Client: The target is a bacterial GDP-L-fucose synthase: MAAERSVEKKLKVGLTGANGNIGTTLREGLRDEVEFHYFTHKAEDLEGTVADLSDSSQVEGIFEGLDAVIHLAGYIMPSTPWDEVLKNNIDATYNVFEECRRAGVKKIIFASTNHTQHGDFMDDSPMKTDPDKCRHHARLFDPPAPDSLYGVSKLFGENLGKYFSLTHRIQFVGLRIGWTEQADDPHTADGTEQEYHMSALFLSKRDCVEAFRKALETNRDYVLGYALSNNKNGIFDMRETAEKLGFVPRDSANYWPECQNQ

The starting design is an 85-residue minibinder: MTRYEEFLEMYRDIIEKYKKIRRLQEESDGGDDDVDEIRIKKFILEHDVEDLRSTANGNDDDVSDDEEGDMRAKYKYAERLLKEL

Modelled complex:
């Protein structure tokens, strides 16, 4: 049984992109563990602050009083055109990190992507053709190989976060995230062209919550990690993430749904 | 270094990690830090064993039939040790 946690001082955590798939997952999975403060693009059904994060004047002051910020907001499609990448993934990310500095936020958790390295693993991956003969090929310390301007924009965010950690002593955790499926079911890709990619990249909702929980808990100044489930077809080496961040995924696309009985 | 020599080095490391996990389990008082440490080390060992298996099943023709048999026996033993944890 988890030991009771003191409830007197829940962390006050800003959450950008709160209405997205990951944002919704974290709101539901961590709501009893942190005090969330939501930041959204539109004033829909969420009681939060509406801000266009690409407009620095709308960002100034919005993180006052927060202990940490989880930055999820941005466009997440590899096909995202440059002007949207620049506005929503680069300018907005700078504005968010700079407001963290101004407000004295102590930790930034940044949603990066497997697309920072996916360029080495397109159609000729040994993992795709003979997984029993494949060793893990991508590590966090390998040179990046982005497959898209989206991937490039997330490398910008990772490097910006490293800079803020070194220069301003803000803790930074970058998470290279796999594939979050809204139905929480990797079999939705069965029989499609994307079946292999889902089997390699799946991130279940409970593993997503756990990865971000460990990111909130870590006392390291800087961590880069993978947020994926323990997929048998995975092409990213999760061992350093387990060692540095303490994140150990419980689910696997290959053993879904049976792995949910642990 | 041959595929067999690489395999043996990986195997020795796996056996040492297994022994360390067993000592932690025997010495643990069940505290949260010890449970987490054991979970992390088991996860790392699981993937080390997957690498061991992949090395055993490689396509290099620089190993003998006896060496292939030895690698197969050893990685299956490592898989059994992992299940016992």
């Amino acid at each position: 049984m988890a030991a009771e946690r003191s409830v007197e001082k829940k962390l006050k955590v800003g959450l950008t992109g709160a209405n997205g798939n990951i944002g919704t997952t974290l709101r539901e999975g961590l709501r009893d563990e942190v005090e969330f403060h939501y930041f959204t693009h539109k004033a829909e059904d969420l009681e939060g602050t509406v801000a266009d994060l690409s407009d620095s004047s709308q960002v100034e002051g919005i993180f006052e009083g927060l202990d940490a910020v989880i930055h999820l907001a941005g466009y997440i499609m590899p096909s995202t055109p440059w002007d949207e990448v620049l506005k929503n993934n680069i300018d907005a990310t700078y504005n968010v990190f700079e407001e963290c500095r101004r407000a004295g936020v102590k930790k930034i958790i940044f949603a990066s992507t497997n697309h920072t390295q996916h360029g080495d693993f397109m159609d000729d991956s040994p993992m795709k053709t003979d997984p029993d003969k494949c060793r893990h090929h991508a590590r966090l310390f390998d040179p990046p190989a982005p497959d898209s301007l989206y991937g490039v924009s997330k490398l910008f965010g990772e490097n910006l976060g490293k800079y803020f950690s070194l220069t301003h002593r803000i803790q930074f955790v970058g998470l290279r995230i796999g594939w979050t499926e809204q139905a929480d079911d990797p079999h939705t890709a069965d029989g499609t062209e994307q079946e292999y990619h889902m089997s390699a990249l799946f991130l279940s909702k409970r593993d997503c919550v756990e990865a971000f929980r460990k990111a909130l808990e870590t006392n390291r100044d800087y961590v880069l990690g993978y947020a994926l489930s323990n997929n048998k077809n995975g092409i990213f080496d999760m061992r350093e993430t387990a060692e540095k961040l303490g994140f150990v995924p419980r689910d696997s696309a290959n053993y879904w749904p049976e792995c949910q009985n642990q | 270094m041959t595929r067999y020599e690489e395999f043996l080095e990986m195997y020795r490391d796996i056996i040492e990690k297994y022994k360390k996990i067993r000592r932690l389990q025997e010495e643990s008082d069940g505290g949260d830090d010890d449970v987490d440490e054991i979970r992390i080390k088991k996860f790392i060992l699981e993937h080390d064993v997957e690498d061991l298996r992949s090395t055993a099943n490689g396509n290099d023709d620089d190993v003998s039939d006896d060496e292939e048999g030895d690698m197969r026996a050893k990685y299956k033993y490592a898989e059994r040790l992992l299940k016992e944890l």

Where do they meet?

Consultant: The binder's second helix lies across a target patch that includes Met238, Ala242, Val248 and Pro249, with Arg239 alongside, and reaches toward the target loop from Asp130 to His137. Nothing here is measured in a lab: the structures and the effect of every swap are computed predictions.

Client: The first step is F43Y, E46L and D48S. Binder Phe43 packs against target Asn230, Met238, Ala242, Val248 and Pro249, Glu46 grazes Asn230, and Asp48 forms a salt bridge with Arg239. Would this variant lose grip?

Consultant: Yes, its predicted grip loosens greatly. Tyr43 loses Asn230, Leu46 still only grazes it, and Ser48 offers Arg239 just a hydrogen bond. A hydroxyl in a greasy patch and a lost charge pair could both hurt, but this step cannot separate them.

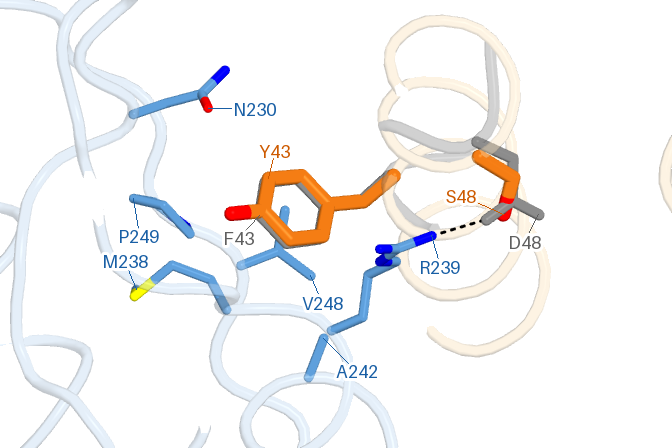
F43Y and D48S near target Met238, Arg239 and Val248, with old side chains gray, new ones orange and target residues blue. Throughout, dashed lines are the polar contacts of just the one model drawn; only those that persist from model to model count as bonds in the text.

Client: Does F43A, replacing that same ring with its broad contacts, compromise binding relative to the starting design?

Consultant: Yes, predicted binding suffers badly. Ala43 reaches only Val248, and binder His47 loses its hydrogen bond to target Asn230. A methyl group probably leaves much of this hydrophobic patch uncovered.

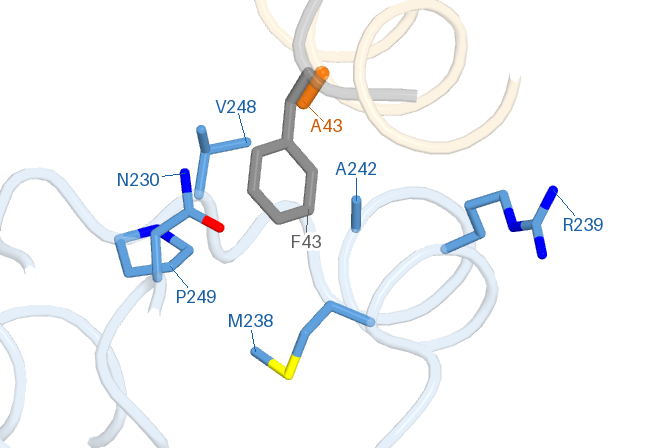
F43A beside target Asn230, Met238, Ala242, Val248 and Pro249.

Client: Take I40Q, I44L and E50L. Binder Ile40 rests on target Ala242, Gly246 and Val248, Ile44 on Arg239, and Glu50 brushes His136. Does the target get a stronger partner?

Consultant: No, a weaker one is predicted. Gln40 hydrogen-bonds to the Ala242 backbone and keeps Val248 but loses Gly246. Leu44 adds Glu243, and Leu50 skims His137. A polar amide may suit position 40 poorly, though any of the swaps could be responsible.

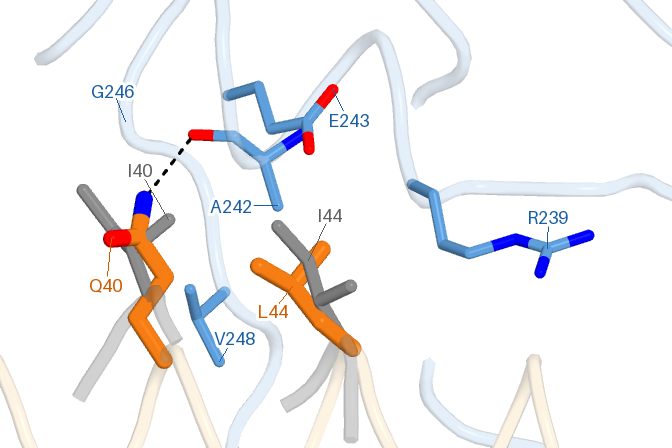
I40Q and I44L with target Arg239, Ala242, Glu243, Gly246 and Val248.

Client: Binder Ser54 hydrogen-bonds to the backbone of target Asp132 and Cys134 and lies against Arg135. Does S54R leave binding unchanged?

Consultant: No, predicted binding goes up. Arg54 hydrogen-bonds to His137 and the Pro131 backbone while packing along Asp132 and Cys134. Binder Asp51 also gains a hydrogen bond to His137, and Thr55 settles against Arg135. Arginine's reach and multiple donors likely suit this polar loop. This becomes the best design so far.

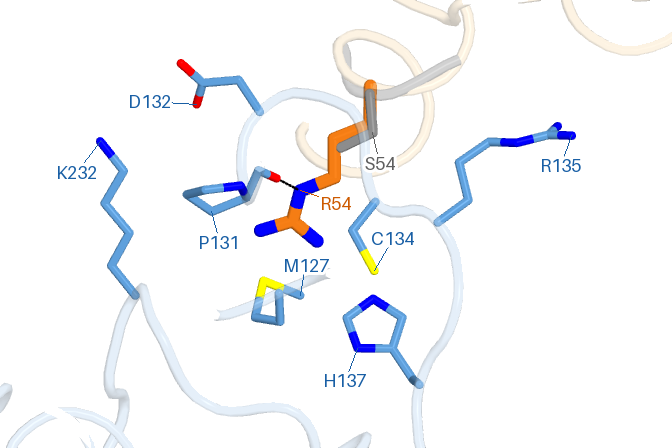
S54R among target Pro131, Asp132, Cys134, Arg135 and His137.

Client: Predict the consequence of I40V for target engagement. Binder Ile40 still sits on Ala242, Gly246 and Val248.

Consultant: Probably no change in engagement. Val40 is modelled touching the same residues, so isoleucine's extra carbon seems dispensable. The best design so far keeps Ile40.

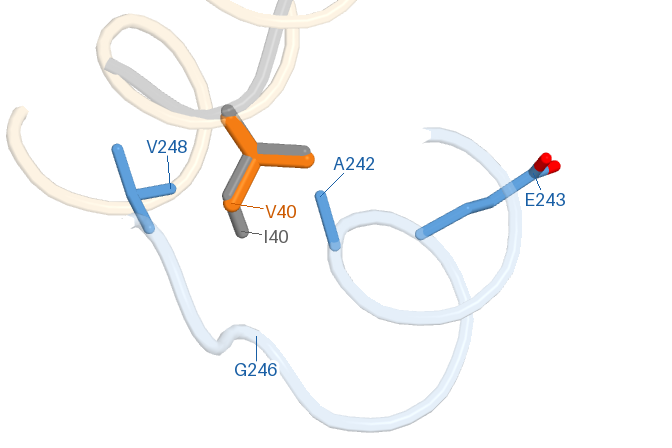
I40V next to target Ala242, Glu243, Gly246 and Val248.

Client: Binder Arg72, on the third helix, has no lasting contact with the target. With R72L, which direction would binding move?

Consultant: It is expected to stay flat. Leu72 makes no lasting contact either, which probably explains that. The bond from binder Asp51 to target His137 disappears at no evident cost. Arg72 stays.

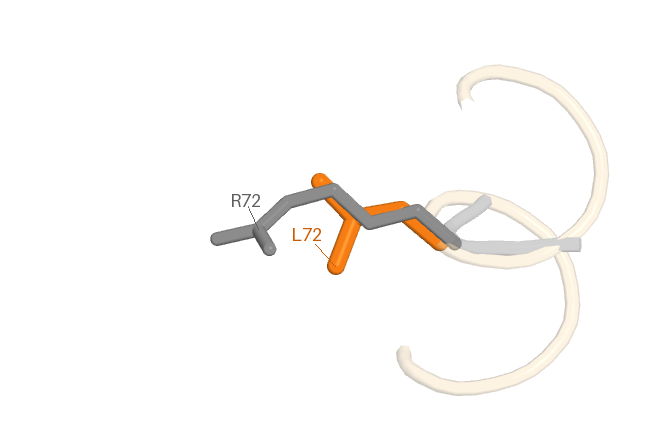
R72L, with no target residue near enough to draw.

Client: Binder Asp48 pairs with target Arg239. Would a D48N variant lose grip?

Consultant: No, its predicted grip stays about the same. Asn48 hydrogen-bonds to Arg239, while the Asp51 contact with His137 and the Thr55 contact with Arg135 drop away. A neutral acceptor seems sufficient here, perhaps because binder Asp51 still supplies a countercharge. Asp48 is retained.

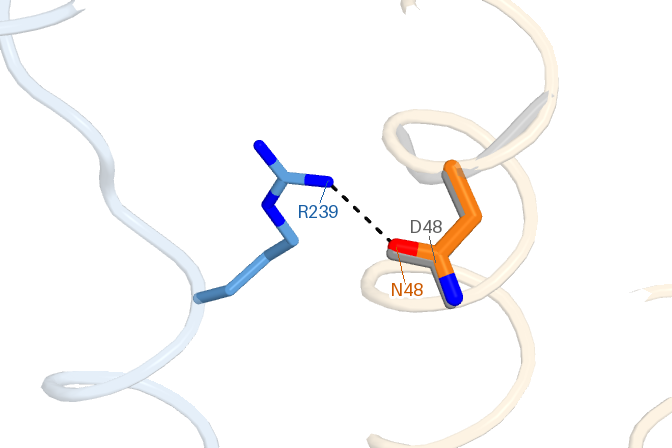
D48N facing target Arg239.

Client: Asn59, in a binder loop, hydrogen-bonds to target Lys133 and leans on it. Does N59R compromise binding?

Consultant: No, it is predicted to match the best design so far. Arg59 leaves Lys133 for a salt bridge with Asp130, and binder Thr55 loses Arg135. The gain and losses may cancel, and the swap is not kept.

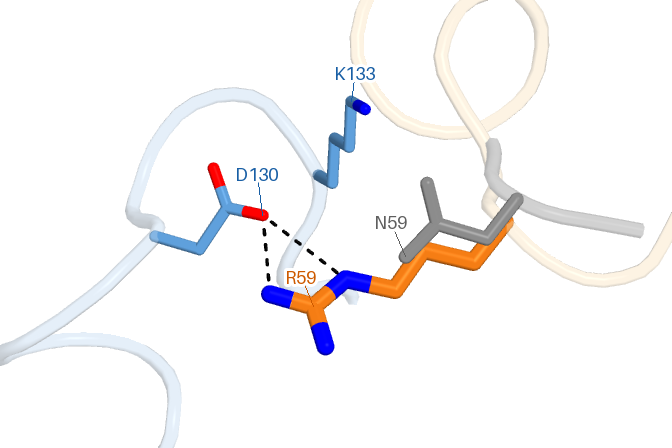
N59R near target Asp130 and Lys133.

Client: Consider I40A, E46D and R53M. Binder Ile40 covers Ala242, Gly246 and Val248, Glu46 brushes Asn230, and Arg53 forms a salt bridge with Asp132. Do these make a stronger partner?

Consultant: No, the prediction is a weaker one. Ala40 keeps only Ala242, and neither Asp46 nor Met53 holds a contact. The binder shifts, breaking its Glu6 salt bridge to target Arg135 and its Phe43 and His47 contacts with Asn230. Thinner packing and lost charge pairs are plausible causes, but the swaps are not isolated.

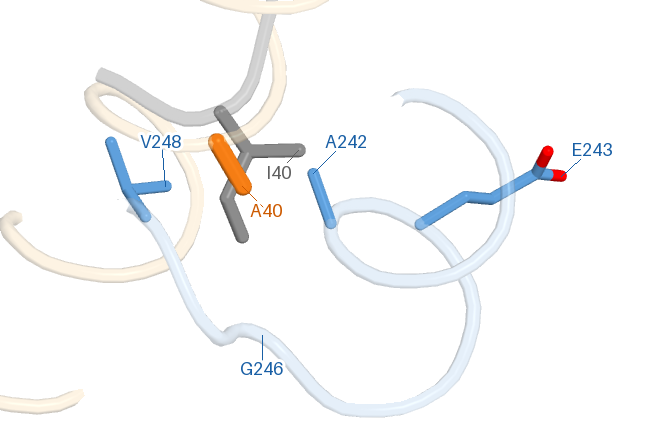
I40A with target Ala242, Glu243, Gly246 and Val248.

Client: Do I40F, R54Y and T55V leave binding unchanged? Binder Ile40 has its usual contacts, Arg54 engages Pro131, Asp132, Cys134 and His137, and Thr55 touches Arg135.

Consultant: No, computed binding goes down. Phe40 trades Gly246 for Glu243, Tyr54 only packs against Arg135, and Val55 has no lasting contact. Binder Glu6 again loses its salt bridge. Giving up the Arg54 hydrogen bonds is a likely contributor, though the other swaps may share the cost.

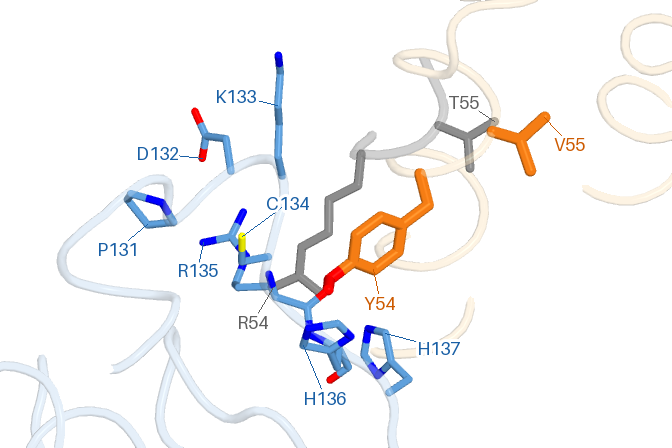
R54Y and T55V along the target loop from Pro131 to His137.

Client: Predict the consequence of F43Y alone. Binder Phe43 spans Asn230, Met238, Ala242, Val248 and Pro249.

Consultant: Probably weaker engagement. Tyr43 is modelled keeping all of those except Asn230. The Asp51 bond to His137 also goes, but that happens in neutral steps too. Since only a hydroxyl is added, I infer that this spot accommodates the extra bulk or polarity poorly. Phe43 remains.

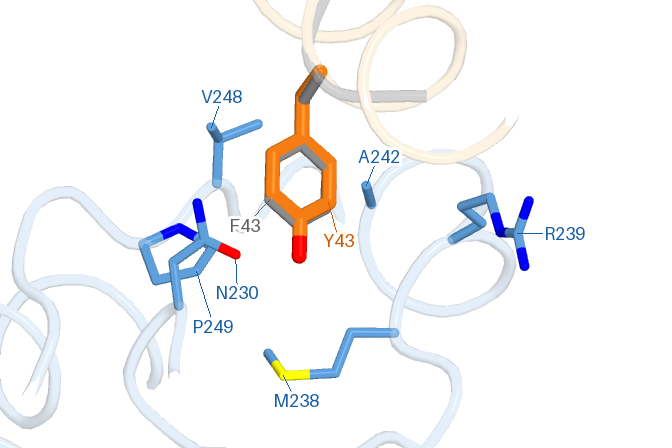
F43Y beside target Asn230, Met238, Ala242, Val248 and Pro249.

Client: Suppose the best design so far acquires H47W, E50D and N59D. Binder His47 hydrogen-bonds to Asn230 and, through backbone, to Arg239, which it also packs against. Glu50 has no lasting contact, and Asn59 holds Lys133. Which way would binding move?

Consultant: Upward, according to the prediction. Trp47 keeps a hydrogen bond to Asn230 and spreads over His137, Phe236, Asp237, Met238 and Arg239. Asp50 grazes Lys232, and Asp59 forms a salt bridge with Lys133 despite the like-charged Asp130 nearby. Binder Arg54 gains a bond to the Lys232 backbone. The broad indole ring and new charge pair may both help, but neither is tested alone. All three swaps carry forward.

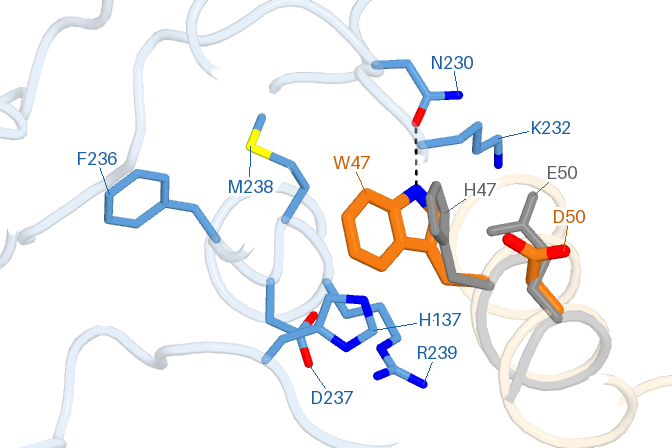
H47W and E50D among target His137, Asn230, Lys232, Phe236, Met238 and Arg239.

Client: Would a variant with I40V, D48A and D59E lose grip? Binder Ile40 rests on Ala242, Gly246 and Val248, Asp48 pairs with Arg239, and Asp59 with Lys133.

Consultant: Yes, its modelled grip loosens sharply. Val40 and Glu59 preserve their predecessors' contacts, but Ala48 hardly reaches Arg239. Binder Trp47 also loses its bond to Asn230, and Arg54 comes off Cys134. Since I40V was neutral earlier, I suspect D48A, as alanine cannot accept a side-chain hydrogen bond the way asparagine can. That remains unproven.

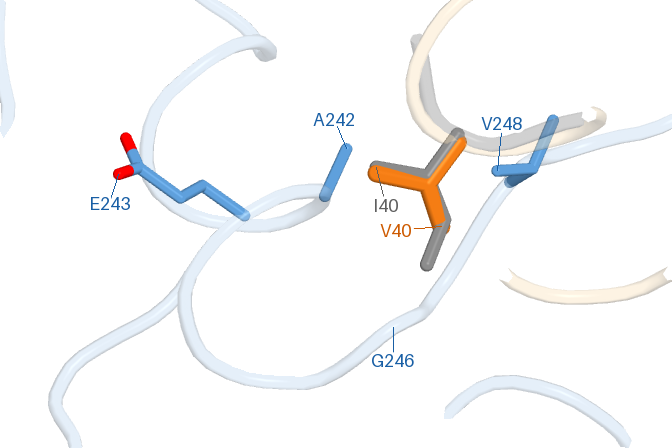
I40V near target Ala242, Glu243, Gly246 and Val248.

Client: Binder Tyr77, on the third helix, has no lasting target contact. Does Y77E compromise binding?

Consultant: No, the prediction matches the best design so far. Glu77 also stays clear of the target, the likely reason. A salt bridge appears between binder Glu46 and target Lys232 without evident benefit, and Tyr77 stays.

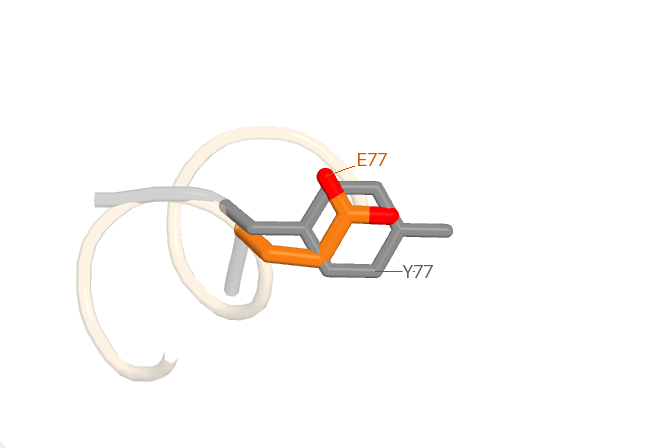
Y77E, with no target residue within drawing range.

Client: Which design is best overall?

Consultant: The one carrying H47W, E50D, S54R and N59D, which is predicted to bind better than the start, with a confidently modelled interface: MTRYEEFLEMYRDIIEKYKKIRRLQEESDGGDDDVDEIRIKKFILEWDVDDLRRTANGDDDDVSDDEEGDMRAKYKYAERLLKEL

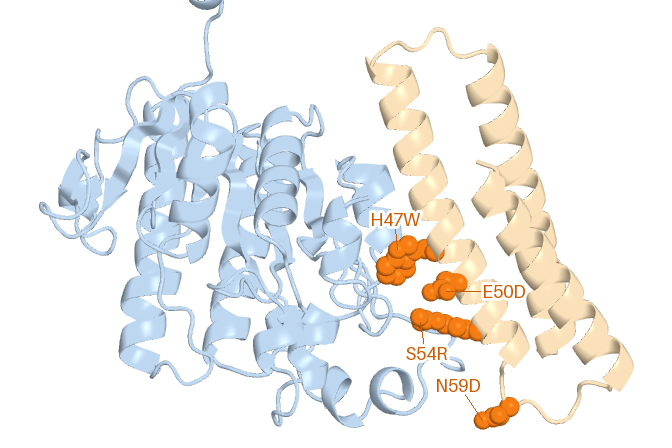
The whole final complex, with the target pale blue, the binder pale orange and side chains that differ from the start as orange spheres.

Client: What does this target want from a binder?

Consultant: The predictions favor phenylalanine at binder position 43, over target Met238, Ala242, Val248 and Pro249, with isoleucine or valine beside it at 40. They favor arginine at 54, hydrogen-bonding to the target loop around Pro131. Tryptophan at 47 and aspartate at 59 are supported only as a package with Asp50.

Target Arg239 is met by binder Ile44, Asp51 and position 48, where aspartate and asparagine fare alike. The best design also keeps salt bridges from binder Glu6, Asp36 and Arg53 to target Arg135, Lys214 and Asp132, though none is tested alone.

The predictions argue most clearly against alanine or tyrosine at 43. On the weaker evidence of combined swaps, they also disfavor alanine, glutamine or phenylalanine at 40, serine or alanine at 48, methionine at 53 and tyrosine at 54. The swaps at 72 and 77, away from the interface, bring no predicted gain.